Engineer: A serine in an Asp-Ser-Leu motif marks the site on this target, a carrier domain-containing protein from Streptosporangiales.

The target sequence is: MTELTQRLVAFIQDNLVLDGDDIKVDETTPLLVSGLLDSLRTARLLNFLRKDVGVPVPAAKLDPENFKDVATIVAMVRELESV

The starting 64-residue minibinder is: SIPDFLRHLRAMKKIFEKIDLALANPPEERKKIFAEVRRMIRKLEPDAPELAEFFLEIADGQDN

Predicted structure:
Amino acid sequence: MTELTQRLVAFIQDNLVLDGDDIKVDETTPLLVSGLLDSLRTARLLNFLRKDVGVPVPAAKLDPENFKDVATIVAMVRELESV
Amino acid sequence: SIPDFLRHLRAMKKIFEKIDLALANPPEERKKIFAEVRRMIRKLEPDAPELAEFFLEIADGQDN
Repeated sequence: MTELTQRLVAFIQDNLVLDGDDIKVDETTPLLVSGLLDSLRTARLLNFLRKDVGVPVPAAKLDPENFKDVATIVAMVRELESV
Repeated sequence: SIPDFLRHLRAMKKIFEKIDLALANPPEERKKIFAEVRRMIRKLEPDAPELAEFFLEIADGQDN
């Protein structure tokens, strides 16, 4: 598991999962289908990527397919970094 | 819904880009750009009030 993957899983587990939920987040947890990501939580995730990770997500990448799980988000960020 | 989510993603991206532009500017110009940011957030408020509140908190924290 990459450092970016670990950071994203931790961010989601610590900031987006409610304390009373028994959900254990990993890189394949379905974020949209499960309802973990709504508009507000996605904004918080985008802000984390922008401020802490340093990779702002362009409008062209703001598509639900890019946020379905952490593995997909990591792949998107790596693609953005290689440009 | 997915259409609502997509609309909100596009709005969020525009707001973040404007905030970044504001922060790259001197204080007097920054204030003008943050006024525009707040106008963008107010347009979002009827559709997504909690999301608008989140962005207002960001704007207020960085405009001062």

Analyst: Every structure and outcome here comes from a model's prediction, and none from an experiment. That serine is the target's Ser39, which hydrogen bonds to binder His8. Also on the binder's first helix, Phe5, Leu6, Leu9, Met12 and Lys13 cover a target surface including Leu32, Ala43, Ala59, Leu62 and Pro64. The binder's third helix adds Leu51 and Phe54. Each design is compared with the best so far, the parent sequence.

Engineer: Does F54D leave binding better or worse than the start?

Analyst: Worse, by prediction. Binder Phe54 lies against target Leu40, Ala43 and Arg44, whereas aspartate makes only a salt bridge to Arg44. The charge pair apparently cannot replace the nonpolar contact.

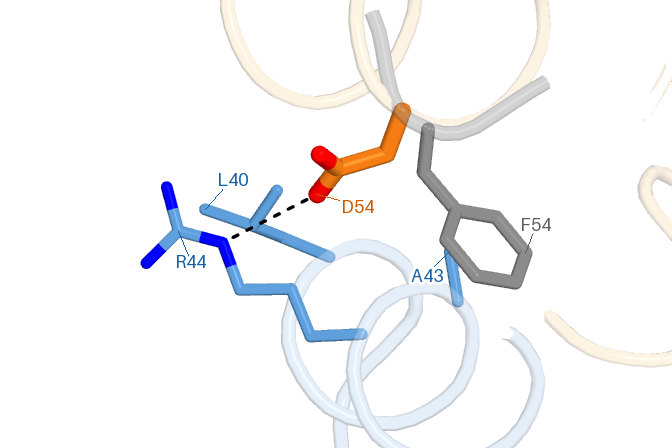
F54D, with the old side chain gray, the new one orange, and target Leu40, Ala43 and Arg44 blue. The close-ups each come from a single predicted structure, whose polar contacts are dashed; only those that persist from model to model count as bonds in the text.

Engineer: Do F5R and D20M together hurt or help?

Analyst: They hurt predicted binding badly, leaving no reliable pose. Binder Phe5 had touched target Leu32, Asp38, Ser39 and Pro64, while binder Asp20 had no consistent partner. Charge may suit Phe5's partly nonpolar surroundings poorly, but neither substitution is isolated.

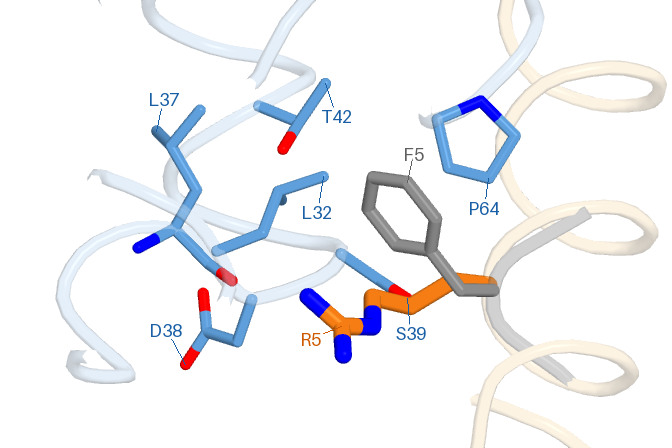
F5R beside target Leu32, Asp38, Ser39 and Pro64.

Engineer: Weaker or stronger with F54V?

Analyst: Much stronger in the model, and this becomes the parent sequence. Valine keeps target Ala43 and Arg44 but gives up Leu40. Binder Lys13 and Asp20 gain hydrogen bonds to the target's Ala59 backbone, and binder Glu57 to target Asn47. A smaller nonpolar side chain may let both helices settle closer.

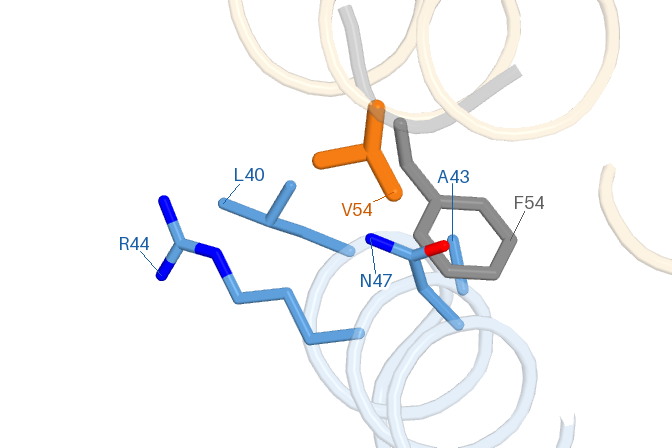
F54V with target Leu40, Ala43, Arg44 and Asn47.

Engineer: Which binds more tightly, the Q62E design or the parent sequence?

Analyst: The parent sequence, by a wide predicted margin. Binder Gln62, on the third helix, rests on target Arg50. Glutamate forms salt bridges with target Arg50 and Lys51, but the hydrogen bonds from binder Asp20 and Glu57 disappear, as does binder Phe16's contact with target Ala59. Those losses seem to outweigh the new attraction.

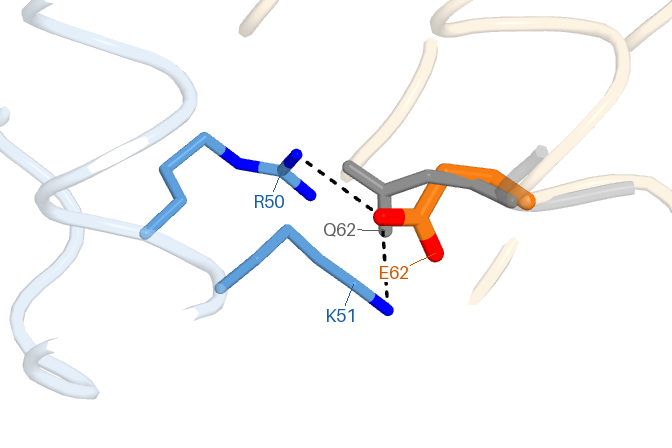
Q62E with target Arg50 and Lys51.

Engineer: Do L6Y and E17K make the binder stick better?

Analyst: Yes, predicted binding improves, and both first-helix substitutions join the parent sequence. Position 6 still meets target Pro64, and position 17 target Ala59. Binder Ile2 picks up target Leu32, while binder Lys13 loses its hydrogen bond. These contacts don't clearly explain the gain, and neither substitution can be credited alone.

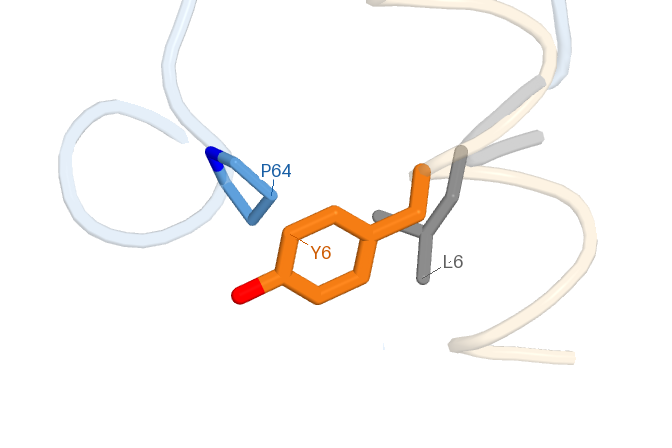
L6Y beside target Pro64.

Engineer: Should I expect L9K with L51S to boost binding?

Analyst: No, expect a steep decline, with no dependable placement of the binder. Its Leu9 had covered target Leu62, Asp63 and Pro64, and its Leu51 target Ser39 and Leu40. Polar replacements probably strip hydrophobic support from both helices, though their shares are unknown.

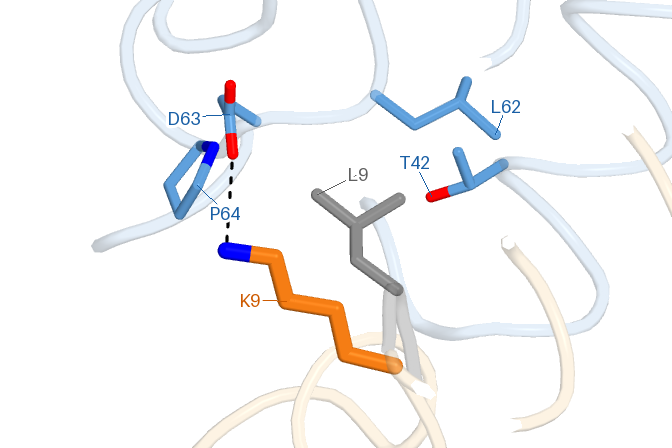
L9K with target Thr42, Leu62, Asp63 and Pro64.

Engineer: Is binding better or worse with D20Y?

Analyst: Far worse, as modelled. Binder Asp20, on the first helix, touches target Pro58 and hydrogen bonds to the Ala59 backbone. Tyrosine instead reaches target Arg50, Pro56 and Val57, bonding to the Val57 backbone, while binder Phe5 and Leu9 lose contacts. The short carboxylate seems better matched to this spot.

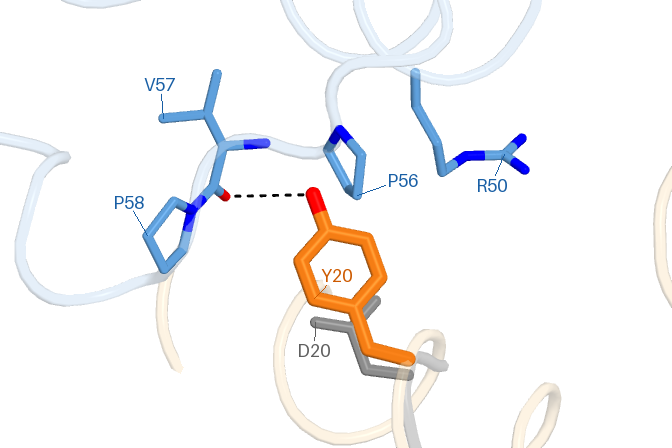
D20Y with target Arg50, Pro56, Val57 and Pro58.

Engineer: Does Q62R hurt or help?

Analyst: Neither, by prediction, so the parent sequence stands. Arginine keeps glutamine's contact with target Arg50 and adds Pro56, without evident benefit.

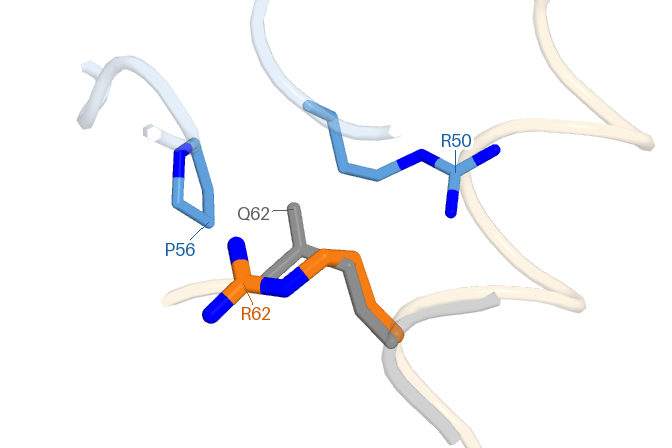
Q62R beside target Arg50 and Pro56.

Engineer: Weaker or stronger with V54I?

Analyst: Neither in the model, so valine stays. Isoleucine holds target Ala43 and Arg44 and adds Leu40, while binder Met12 loses target Leu62. Either branched nonpolar side chain appears to fit.

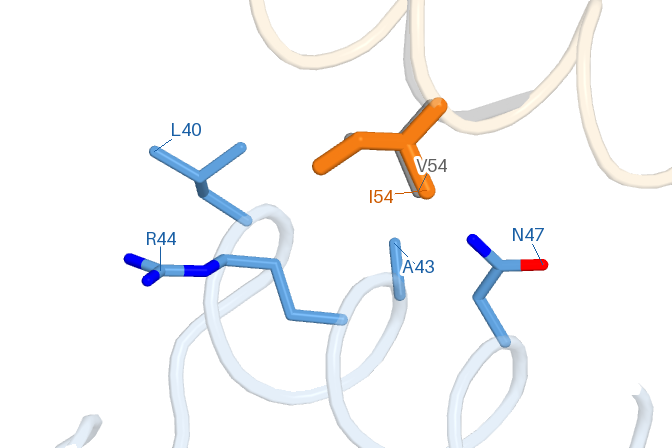
V54I with target Leu40, Ala43, Arg44 and Asn47.

Engineer: Which binds more tightly, the D20L design or the parent sequence?

Analyst: The parent sequence is predicted to, by far, and the variant has no trustworthy pose. Leucine resembles aspartate in shape, but its side chain cannot hydrogen bond to the target's Ala59 backbone, which suggests that this bond matters.

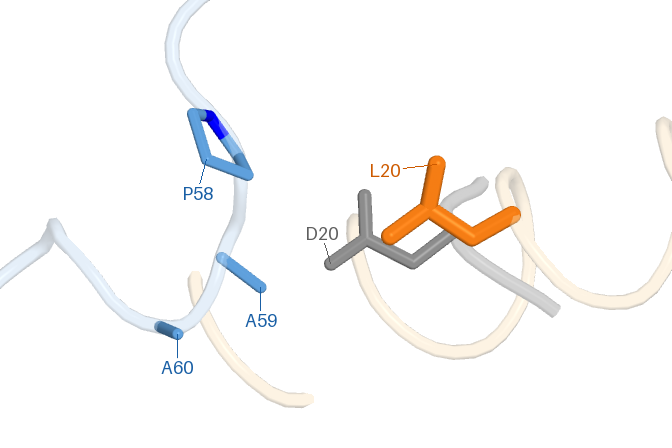
D20L with target Pro58, Ala59 and Ala60.

Engineer: Does E57S make the binder stick better?

Analyst: No, computed binding is much worse. Binder Glu57, on the third helix, hydrogen bonds to target Asn47 and forms a salt bridge with target Lys51. Serine only grazes target Asn47 and Arg50, probably lacking the reach and charge to do the same job.

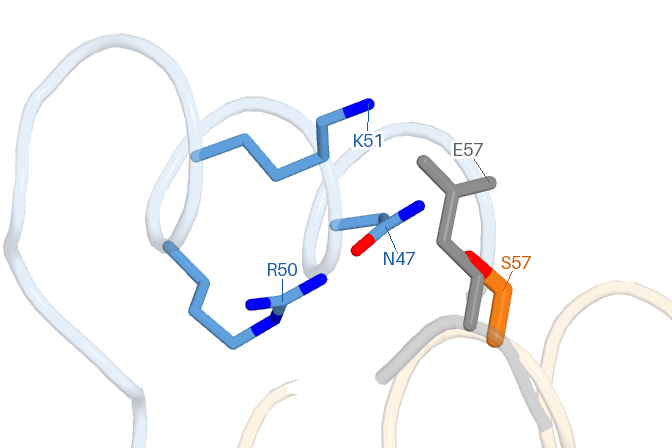
E57S with target Asn47, Arg50 and Lys51.

Engineer: Should I expect a boost from K13L?

Analyst: No, expect a large decline. Leucine keeps lysine's contact with target Ala59 and adds Leu62, but the binder shifts. Its Phe16 and Asp20 meet target Arg50, while its Ile2, Phe5 and His8 lose target Leu32, Leu37 and Ser39 respectively. The local gain may come at the expense of that end of the helix.

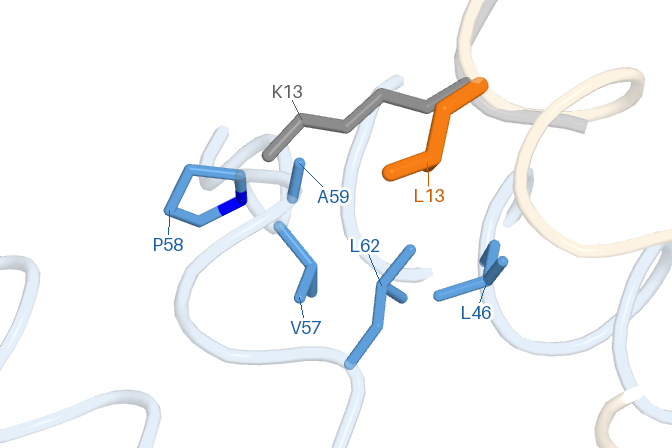
K13L with target Leu46, Ala59 and Leu62.

Engineer: Do G61Y and Q62W leave binding better or worse?

Analyst: Worse, by prediction. Binder Gly61 had only brushed target Arg50, where binder Gln62 rested. Tyrosine now meets target Lys51, and tryptophan lies on Arg50 and Lys51 and hydrogen bonds to target Asn47. The binder moves, and its Phe5, Leu9 and Met12 lose contacts. The added bulk may displace it, though neither ring can be singled out.

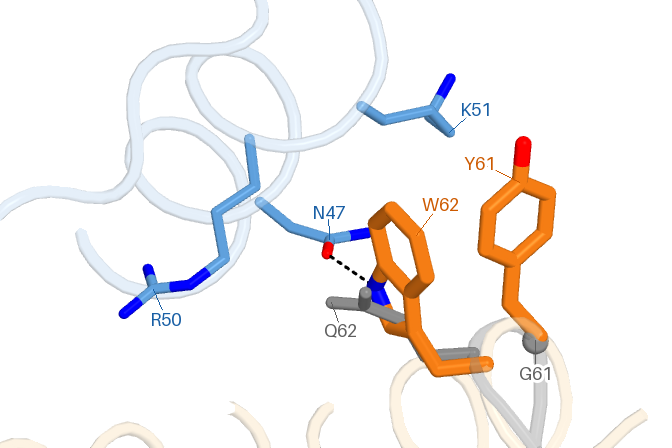
G61Y and Q62W with target Asn47, Arg50 and Lys51.

Engineer: Does I2L hurt or help?

Analyst: Neither, as computed, and it is not kept. Both isomers touch target Leu32 from the start of the binder's first helix.

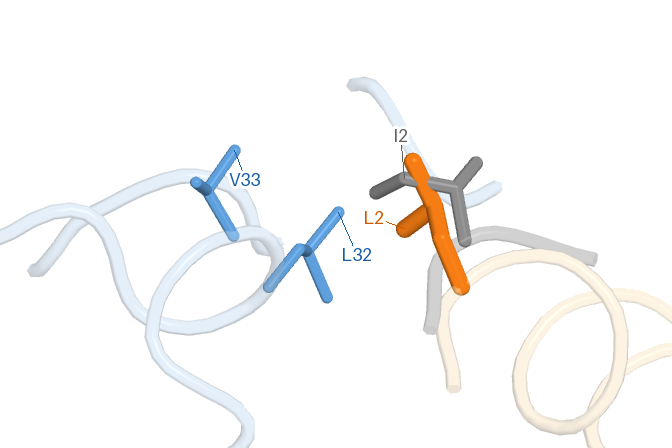
I2L beside target Leu32 and Val33.

Engineer: Weaker or stronger with F5Y?

Analyst: Neither in the prediction, so phenylalanine stays. Tyrosine keeps target Leu32, Leu37, Thr42 and Pro64, trades Phe67 for Asp38, and hydrogen bonds to Thr42. The shared aromatic ring probably does most of the work.

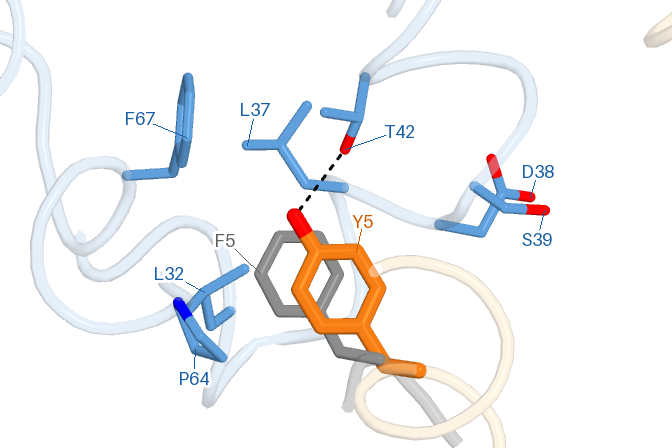
F5Y with target Leu32, Leu37, Thr42, Pro64 and Phe67.

Engineer: Which binds more tightly, the design with I2L and H8K or the parent sequence?

Analyst: They look equivalent in the model, and the parent sequence stays. Lysine still touches target Ser39 but loses histidine's hydrogen bonds there and its contact with Asp38. Binder Leu2 hardly reaches target Leu32, and binder Phe5 trades target Pro64 for Asp38. The contacts don't explain why the lost bonds cost so little.

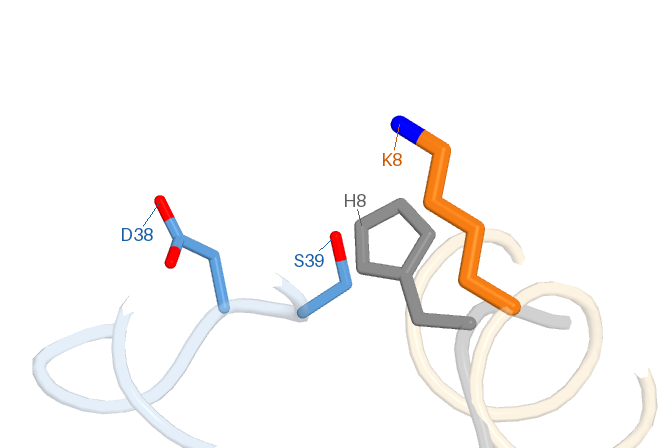
H8K beside target Asp38 and Ser39.

Engineer: Does F55L make the binder stick better?

Analyst: Yes, modelled binding improves, and F55L enters the parent sequence. Binder Phe55, on the third helix, sat against target Ala43, which leucine only skims. Binder Phe5 exchanges target Leu37 and Pro64 for Asp38 and Ser39, and binder Ile2 leaves target Leu32. Less bulk may ease the fit, but the contacts give no clear cause.

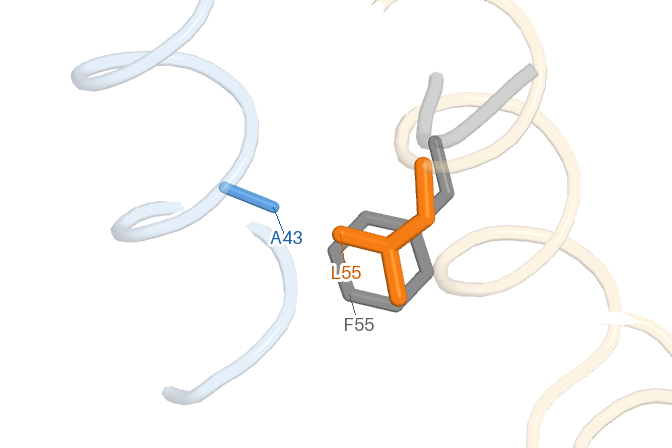
F55L beside target Ala43.

Engineer: Should I expect F16Y to boost binding?

Analyst: No, expect little change, so phenylalanine remains. From the first helix, either ring covers target Leu46, Ala59 and Leu62. Tyrosine also reaches target Val57, which seems to add little.

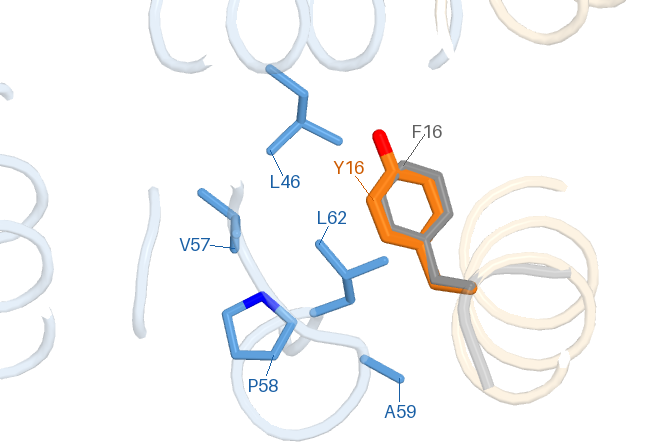
F16Y with target Leu46, Val57, Ala59 and Leu62.

Engineer: Is binding better or worse with K13W and Q62M?

Analyst: Worse, by prediction. In the parent sequence, binder Lys13 now lies along target Ala59 and Leu62 and forms a salt bridge with Asp63. Tryptophan retains only Ala59, hydrogen bonding to its backbone. Methionine keeps glutamine's contact with target Arg50 and adds Pro56. The lost salt bridge is a plausible cause, but the substitutions are not separated.

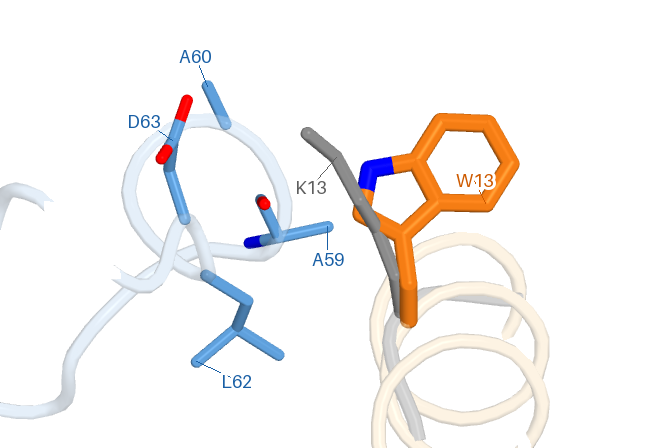
K13W with target Ala59, Ala60, Leu62 and Asp63.

Engineer: Which design ranks highest overall?

Analyst: The one carrying L6Y, E17K, F54V and F55L. It is predicted to bind far better than the start, and its interface is modelled with confidence.

Its sequence is: SIPDFYRHLRAMKKIFKKIDLALANPPEERKKIFAEVRRMIRKLEPDAPELAEVLLEIADGQDN

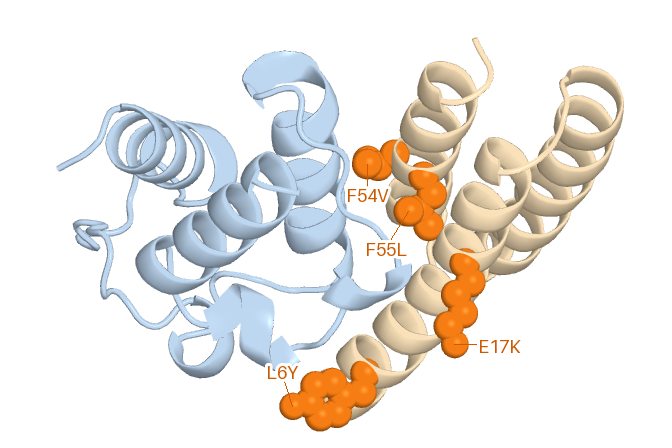
The whole final complex, with the target pale blue, the binder pale orange, and side chains that differ from the start as orange spheres.

Engineer: What does this target want from a binder?

Analyst: The predictions favor a nonpolar face flanked by well-placed polar groups. On the binder's first helix, that means phenylalanine or tyrosine at positions 5 and 16, facing target Leu32 and Leu46 respectively, with binder Leu9 and Met12 between them. They favor binder Lys13 near target Asp63, binder Asp20 bonding to the target's Ala59 backbone, and binder Tyr6 and Lys17 as a pair. Positions 2 and 8 tolerate the substitutions tried.

On the third helix, they favor valine or isoleucine at 54 against target Ala43 and Arg44, leucine over phenylalanine at 55, and glutamate at 57 for target Asn47 and Lys51. Glutamine or arginine suits position 62, beside target Arg50.

They disfavor aspartate at 54, glutamate at 62, serine at 57, and hydrophobic or aromatic replacements at 13 and 20. Paired substitutions also caution against charged or small polar residues at 5, 9 and 51, and large rings at 61 and 62. An added salt bridge or hydrogen bond is no assurance of better predicted binding when it costs contacts the binder already has.